# Substitutions in a minibinder against Wiskott-Aldrich syndrome protein-like

The target is Wiskott-Aldrich syndrome protein-like, or a portion of it: MARESQKVPEVNRPSNLLSDDENSLLFNLIGKRCATLSTTVVQVFKSGGGGQIRWQKLCVGVICFIKDNQKKSYYIRVFDLTVNNMIWEQEIYNQFKYYTPRQYFHSFEADNYVAGLNFADPQEANHFRQKIDEKLKAKEQRKTG

The starting minibinder: EEEEEERKEEAKKLFEKMLKKLKKRGIDYEELVKYFDKYGILIFADASEEEFKKFKEFVEKLQ

Predicted structure:
Amino acid sequence: MARESQKVPEVNRPSNLLSDDENSLLFNLIGKRCATLSTTVVQVFKSGGGGQIRWQKLCVGVICFIKDNQKKSYYIRVFDLTVNNMIWEQEIYNQFKYYTPRQYFHSFEADNYVAGLNFADPQEANHFRQKIDEKLKAKEQRKTG
Amino acid sequence: EEEEEERKEEAKKLFEKMLKKLKKRGIDYEELVKYFDKYGILIFADASEEEFKKFKEFVEKLQ
């Protein structure tokens, strides 16, 4: 039985919503020590603290599920290509849970609020979920193993 | 209710149609996110019939 610990070099996953040039700009922006495992366009919302359910828009940009080889952690980062900068970030912490109440809308707990992701493309939304679930599942298996 | 969820699904399909039209025109990332920023909320929030109608008309007028 082949062991799953053997890994190939990570390759940045482009978004079909971006041109080749735009994907290349993104890959430079995310940094040489990082790889994006899933990339797409989203709006990011927050729910109000204290139990409010109304969604407030935080930003719109290119969301990336990032393996950061320098920090040795996984992140969800959003980049704005019009200003060539990261505009939002969340580390995948130990008890991170990723919720998918709708195909196009996912959520998770950020620092002091619930973050909501409204995806532009359903296939890329599903790919984003799949990649996060893979890492959360691998983490769960290590705990029980 | 059920009708609310069906409208959100219709809004998402219209958004996908908008994306196809914009890409066919050769629109770049900056314009894509401008329209997504403007209309994306209709996909998951309660939208009035007027807001949805305006969005539908916009998508249909896109060349």

All structures and binding effects described here are computed, not measured.

## Step 1: F44Y

Q: How does F44Y change predicted binding?

A: It leaves binding about as it is. Phe44, in the binder's second helix, rests against the target's Phe45, Trp55, Phe105 and Asn118. Tyrosine keeps Trp55 and Phe105, hydrogen-bonds to Trp55 and reaches Arg102, but gives up Phe45 and Asn118. The gains and losses appear to cancel, and the starting sequence remains the working design.

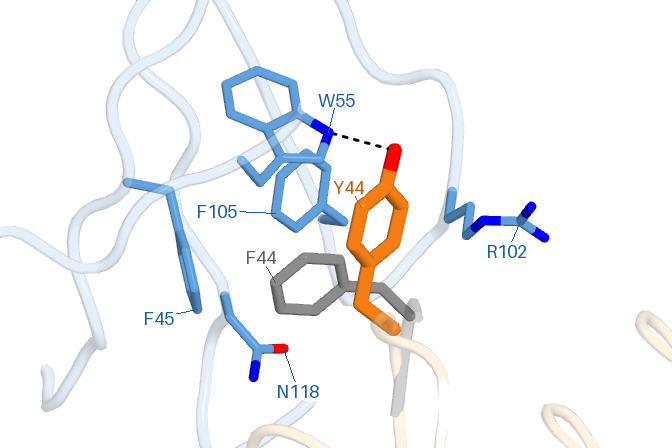
F44Y near the target's Phe45, Trp55, Arg102, Phe105 and Asn118, with the old side chain in gray, the new one in orange and target residues in blue. In every panel, a dashed line is a polar contact in that particular model; the text counts only contacts that most of the models share.

## Step 2: F36G

Q: Does the F36G variant lose or gain predicted affinity relative to the working design?

A: It loses a great deal. Phe36, in the second helix, covers the target's Val41, Val42, Gln43, Val60, Asn118, Phe119 and Ala120, and its backbone hydrogen-bonds to Gln43. The glycine variant cannot be placed reliably on the target. Removing the side chain probably leaves this largely nonpolar patch unfilled, and glycine may also loosen the helix.

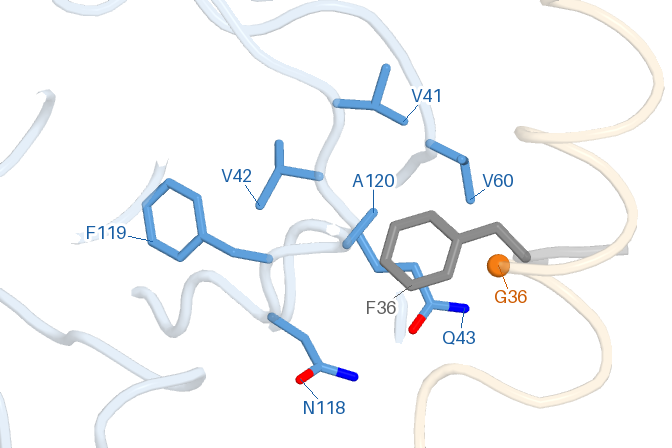
F36G with the target's Val41, Val42, Gln43, Val60 and Asn118 to Ala120.

## Step 3: K23M and F36A

Q: Are K23M and F36A together neutral for predicted binding?

A: No, they are highly detrimental, and the binding position becomes uncertain. Methionine cannot make the hydrogen bond that Lys23, in the first helix, donates to the backbone of the target's Asn16. Alanine offers only a methyl group where Phe36 has a ring. Step 2 makes position 36 a likely cause, but the two effects are not separated.

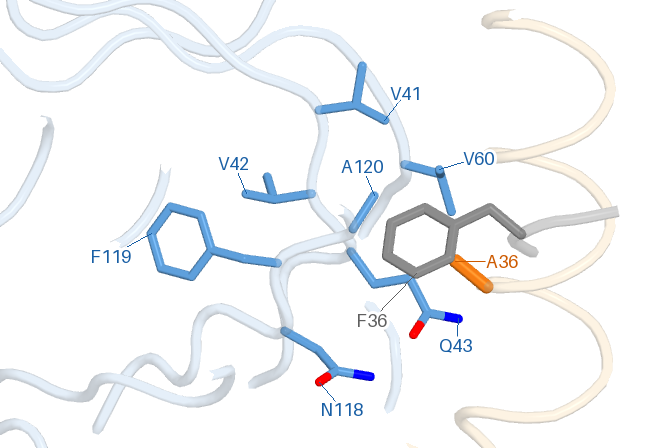
F36A beside the target's Val41, Val42, Gln43, Val60 and Asn118 to Ala120.

## Step 4: K8E

Q: Is K8E a predicted gain, loss or neutral change?

A: Neutral, so it is not kept. Lys8, in the first helix, lies near the target's Arg102, another positive charge. Glutamate turns that pairing into a salt bridge, but the binder's Glu5 loses its own bridge to Arg102, so one may simply replace the other. Elsewhere, the binder's Asp37 gains a backbone hydrogen bond to the target's Lys57, while Phe44 slips off the target's Phe45 and Asn118.

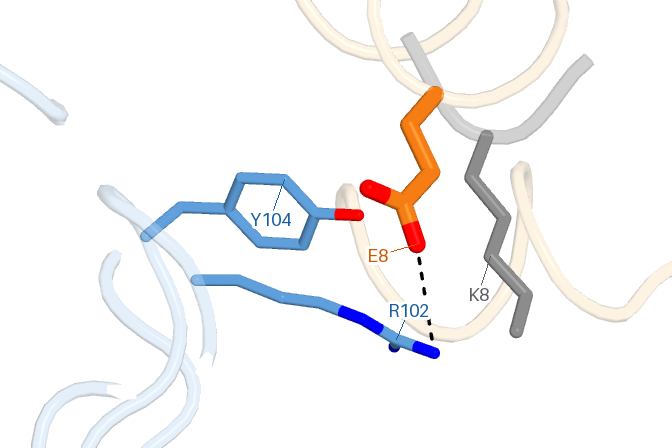
K8E with the target's Arg102 and Tyr104.

## Step 5: Y29T

Q: Is Y29T expected to enhance or reduce affinity?

A: It is expected to reduce it sharply. Tyr29, early in the second helix, lies against the target's Leu18, Glu22, Val62, Leu81 and Thr82, with a backbone hydrogen bond to Glu22. No dependable bound arrangement emerges with threonine, which is probably too short to span this broad, mostly hydrophobic site.

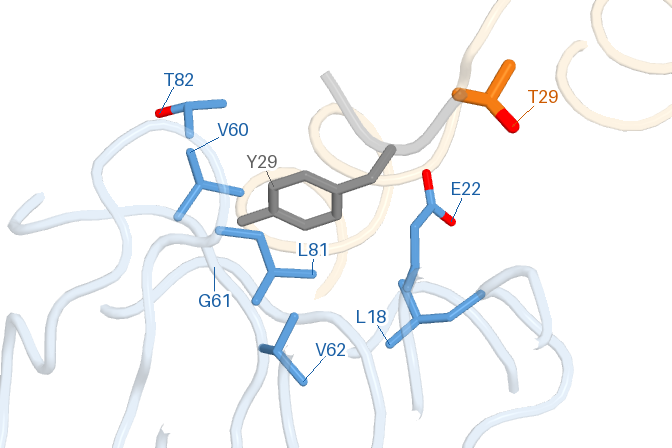
Y29T laid onto the earlier design's pose, near the target's Leu18, Glu22, Val62, Leu81 and Thr82.

## Step 6: D37H

Q: What does D37H do to modelled binding?

A: It erodes binding. Asp37, in the second helix, forms a salt bridge with the target's Lys57, touches Val60 and hydrogen-bonds through its backbone to Gln43. Histidine is bulkier and lacks the negative charge that complements lysine. Either difference could matter, but the variant's placement is too uncertain to say which.

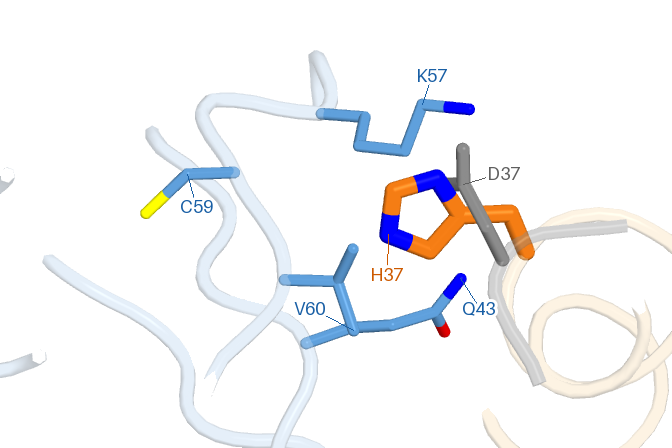
D37H laid onto the earlier design's pose, with the target's Gln43, Lys57, Cys59 and Val60.

## Step 7: E9D and K23E

Q: With E9D and K23E, is predicted affinity lost or gained?

A: Much is lost, and the model finds no convincing complex. The binder's Glu9, in the first helix, only grazes the target's Tyr104, and aspartate keeps its charge. K23E reverses a charge and removes the donor to the target's Asn16 backbone. That looks like the more disruptive substitution, although neither is tested alone.

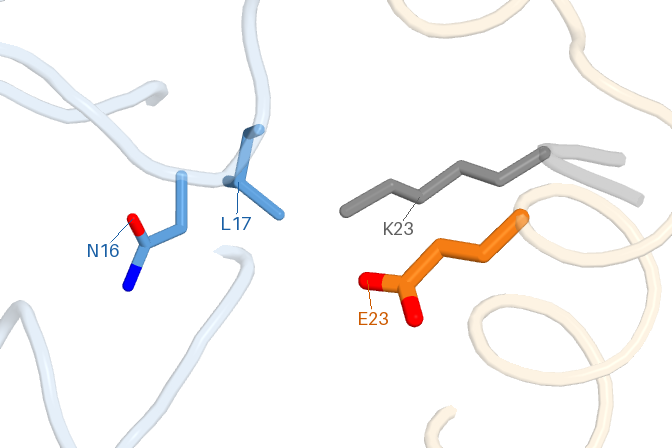
K23E near the target's Asn16 and Leu17.

## Step 8: K23S

Q: Is K23S a neutral change as far as predicted binding goes?

A: No, it is detrimental. The hydrogen bond from Lys23 to the target's Asn16 backbone disappears, and serine makes no lasting contact. A new contact between the binder's Leu32 and the target's Leu17 does not compensate. Together with steps 3 and 7, this suggests that position 23 benefits from a long, positively charged donor.

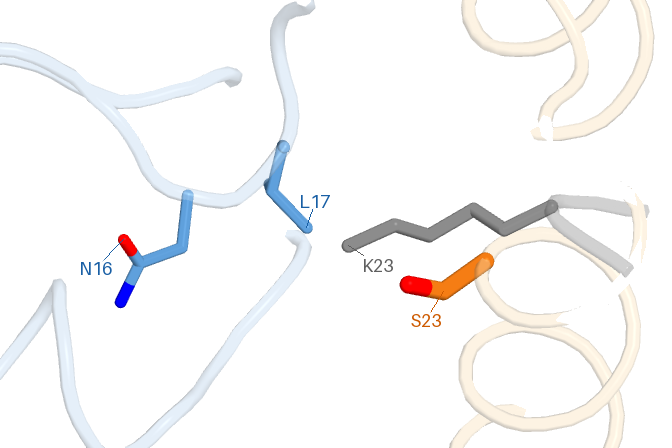
K23S near the target's Asn16 and Leu17.

## Step 9: I43M and F44V

Q: Does the variant with I43M and F44V count as a gain, a loss or neutral in predicted binding?

A: A large gain, and it becomes the working design. In the second helix, Ile43 leans on the target's Tyr104, whereas Met43 hydrogen-bonds to it through the backbone. Val44 retains all four target partners of phenylalanine: Phe45, Trp55, Phe105 and Asn118.

Farther away, the binder's Ile27 and Leu32 gain contacts with the target's Leu17 and Val41, respectively. There are apparent costs: the binder's Asp28 approaches the like-charged target Glu22, Phe36 and Asp37 lose their backbone bonds to the target's Gln43, and Asp37 loses its salt bridge. A smaller residue at 44 may let the helix settle differently, but neither substitution can be credited alone.

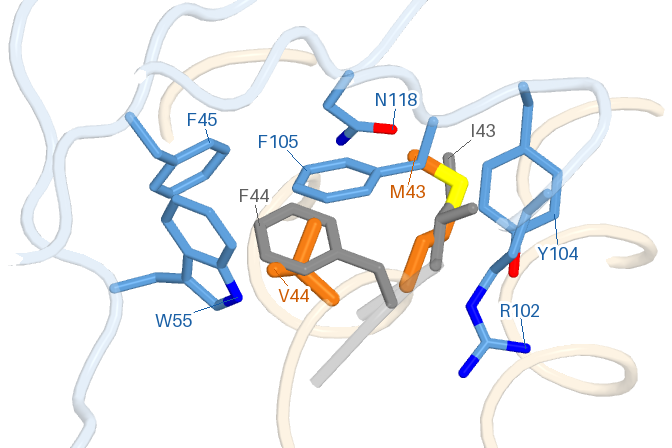
I43M and F44V with the target's Phe45, Trp55, Arg102, Tyr104, Phe105 and Asn118.

## Step 10: Y29Q

Q: Should Y29Q be expected to raise or lower affinity?

A: It is expected to lower it. Glutamine still reaches the target's Leu18, Glu22, Val62 and Leu81, but the Thr82 contact and the backbone bond to Glu22 are gone. The binder's Lys12 also loses its hold on the target's Phe119 backbone and Pro122. A flexible polar amide probably covers the hydrophobic site less well than an aromatic ring.

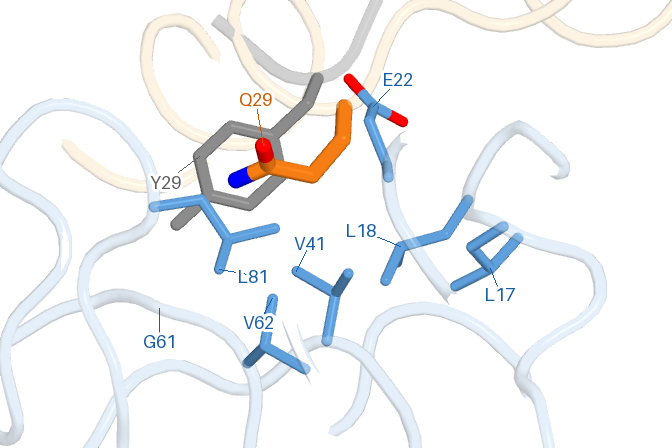
Y29Q among the target's Leu17, Leu18, Glu22, Val41, Val62 and Leu81.

## Step 11: Y29N and D37H

Q: How do Y29N and D37H change computed binding?

A: They erode it severely, leaving no trustworthy bound model. Asparagine puts a short polar group where Tyr29 meets the target's Leu18, Val62 and Leu81. Histidine replaces an Asp37 that now touches the target's Val60 and bonds to Lys57 through its backbone. Steps 5, 6 and 10 suggest that both substitutions contribute.

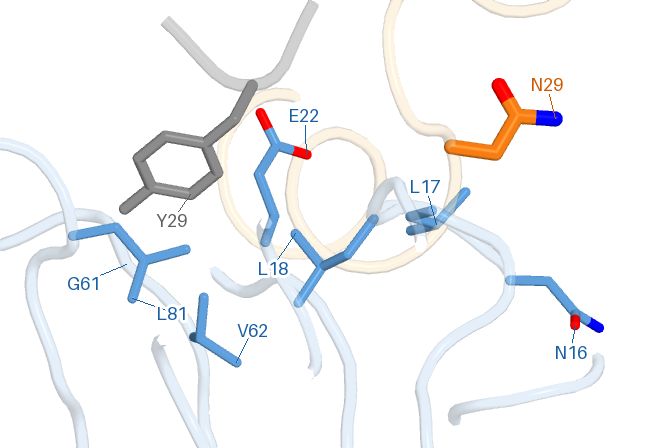
Y29N laid onto the earlier design's pose, near the target's Leu18, Glu22, Val62 and Leu81.

## Step 12: E5R and F15Q

Q: Does the variant with E5R and F15Q lose or gain modelled affinity?

A: It loses heavily. Both positions are in the first helix. Arg5 forfeits the Glu5 salt bridge to the target's Arg102 and finds no stable partner. Gln15 trades phenylalanine's nonpolar contact with the target's Ala120 for hydrogen bonds to the Phe119 and Ala120 backbone, while the binder's Lys12 loses its bond to Phe119. Asp37 regains its bonds to the target's Gln43 and Lys57, but charge repulsion at position 5 or lost packing at 15 may outweigh them.

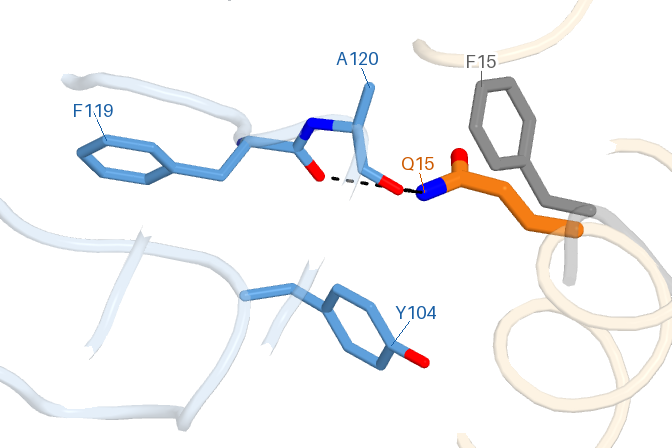
F15Q with the target's Tyr104, Phe119 and Ala120.

## Step 13: F36L

Q: Is F36L predicted to be neutral for binding?

A: No, it is beneficial, and it joins the working design. Leucine keeps the target's Val41, Val42 and Gln43, adds Val60 and releases Asn118, Phe119 and Ala120. The binder's Lys12 also leaves the target's Pro122. Fit seems to matter more than reach: leucine supplies the hydrophobic bulk that glycine and alanine lack, and may sit among the valines more comfortably than a ring.

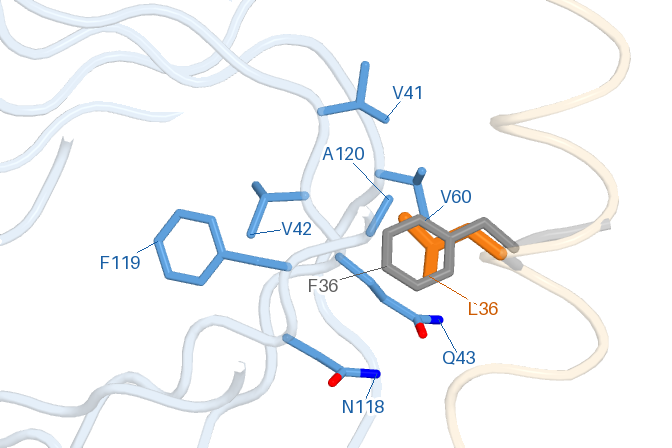
F36L with the target's Val41, Val42, Gln43, Val60 and Asn118 to Ala120.

## Step 14: E5L and L19R

Q: Gain, loss or neutral: what is predicted for E5L with L19R?

A: A large loss. Leu5 gives up the salt bridge to the target's Arg102 and has no regular partner. In the same helix, Leu19 touches the target's Asp121, whereas Arg19 forms a salt bridge with it and hydrogen-bonds to the Ala120 backbone. However, the binder's Lys23 loses the bridge it has by now formed with Asp121, so arginine may merely displace it. New contacts from the binder's Glu16 to the target's Tyr104 and from Leu32 to Ala120 do not rescue the pair, and neither substitution can be singled out.

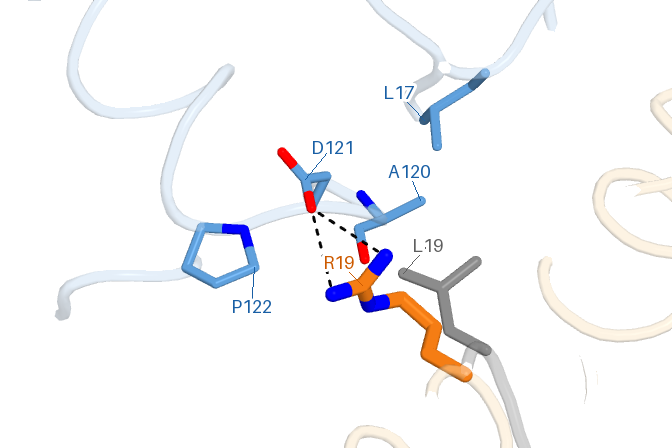
L19R with the target's Leu17, Ala120, Asp121 and Pro122.

## Step 15: K12R

Q: Is K12R expected to be affinity-enhancing or affinity-reducing?

A: It is expected to be enhancing, and the working design takes it on. At this stage Lys12, in the first helix, only rests on the target's Tyr104. Arginine keeps that contact, adds Pro122 and hydrogen-bonds to the backbone of Phe119 and Ala120. Its flat guanidinium group has several donors, which probably restores and steadies bonds that lysine makes in the starting design.

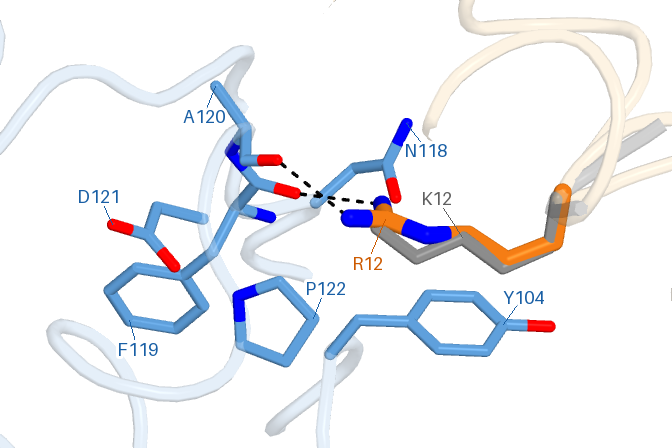
K12R with the target's Tyr104 and Asn118 to Pro122.

## Step 16: M43L

Q: What is the predicted effect of M43L on binding?

A: It erodes binding, so the binder keeps Met43. Methionine now only brushes the target's Tyr104 and Asn118, and leucine does the same. These contacts do not explain the difference.

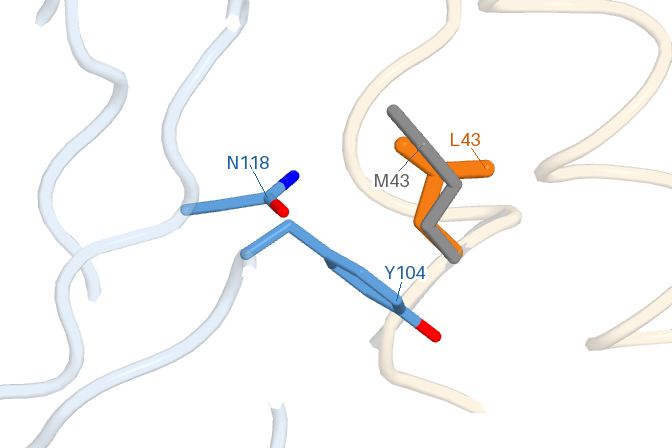
M43L near the target's Tyr104 and Asn118.

## Step 17: E5Q

Q: Does E5Q gain or lose predicted affinity against the working design?

A: Neither, to any clear degree, and the binder keeps Glu5. Glutamine replaces the salt bridge to the target's Arg102 with a hydrogen bond. A polar partner appears sufficient here, even without a negative charge.

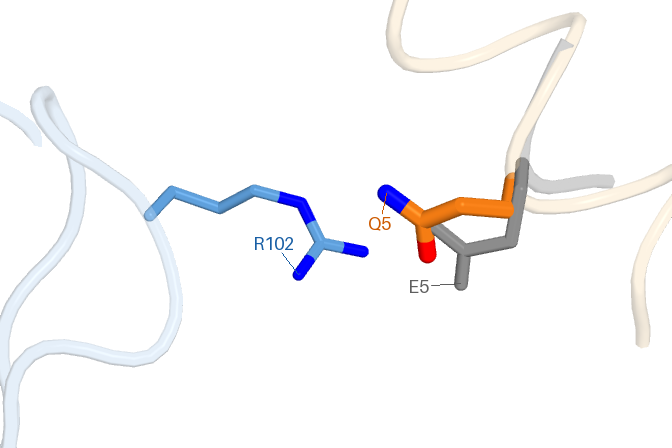
E5Q beside the target's Arg102.

## Step 18: E16D and E30K

Q: Are E16D and E30K together neutral for computed binding?

A: Yes, roughly neutral, and they are not adopted. In the first helix, the shorter Asp16 only skims the target's Pro122, which Glu16 contacts more fully. In the second, Lys30 touches the target's Thr82 just as Glu30 does. Both positions seem tolerant, though opposing effects could cancel.

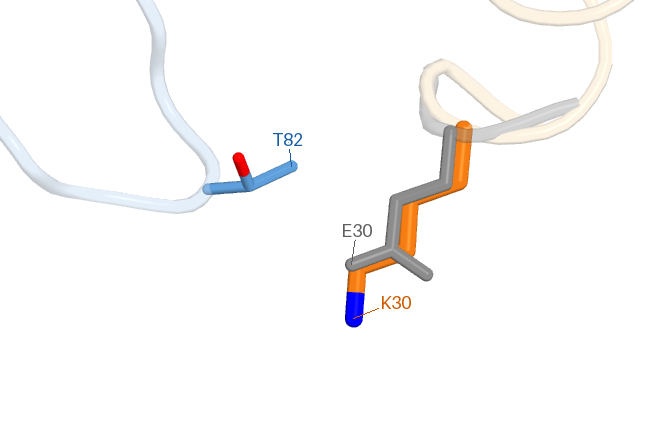
E30K beside the target's Thr82.

## The final design and what the target wants

The best design is the one from step 15, carrying K12R, F36L, I43M and F44V. It has a confidently modelled interface and is predicted to bind far better than the start.

Its sequence: EEEEEERKEEARKLFEKMLKKLKKRGIDYEELVKYLDKYGILMVADASEEEFKKFKEFVEKLQ

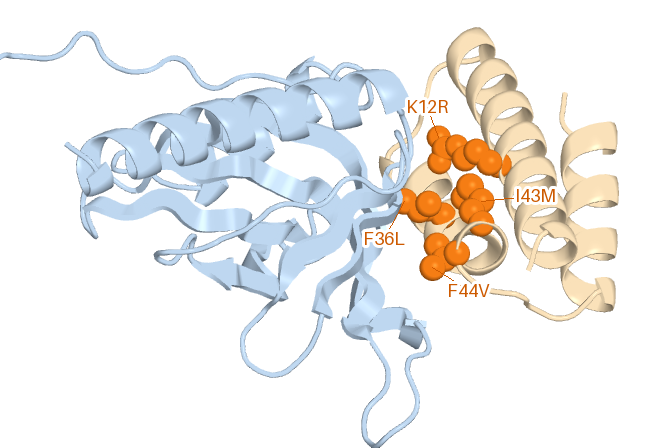
The whole final complex, with the target in pale blue, the binder in pale orange and side chains that differ from the start as orange spheres.

Along the binder's second helix, the predictions favor well-fitted, largely hydrophobic side chains. Position 29 does best with tyrosine against the target's Leu18, Val62 and Leu81. Position 36 needs nonpolar bulk against the target's Val41, Val42 and Val60, with leucine preferred to phenylalanine. Met43 and Val44 are favored as a pair, with valine facing the target's Phe45, Trp55 and Phe105. Aspartate is preferred to histidine at 37, beside the target's Lys57.

Along the first helix, the predictions favor polar partners: arginine at 12 for the target's Phe119 and Ala120 backbone, lysine at 23 for Asp121, and glutamate or glutamine at 5 for Arg102.

They disfavor short or polar replacements for the aromatic ring at 29, tiny residues at 36, shortening Lys23 to serine and exchanging Met43 for leucine. Replacing Phe15 or Leu19 with polar residues is suspect, although each is tested only alongside a substitution at 5. A new salt bridge brings no predicted gain in either variant where it takes over a target residue that already has a partner.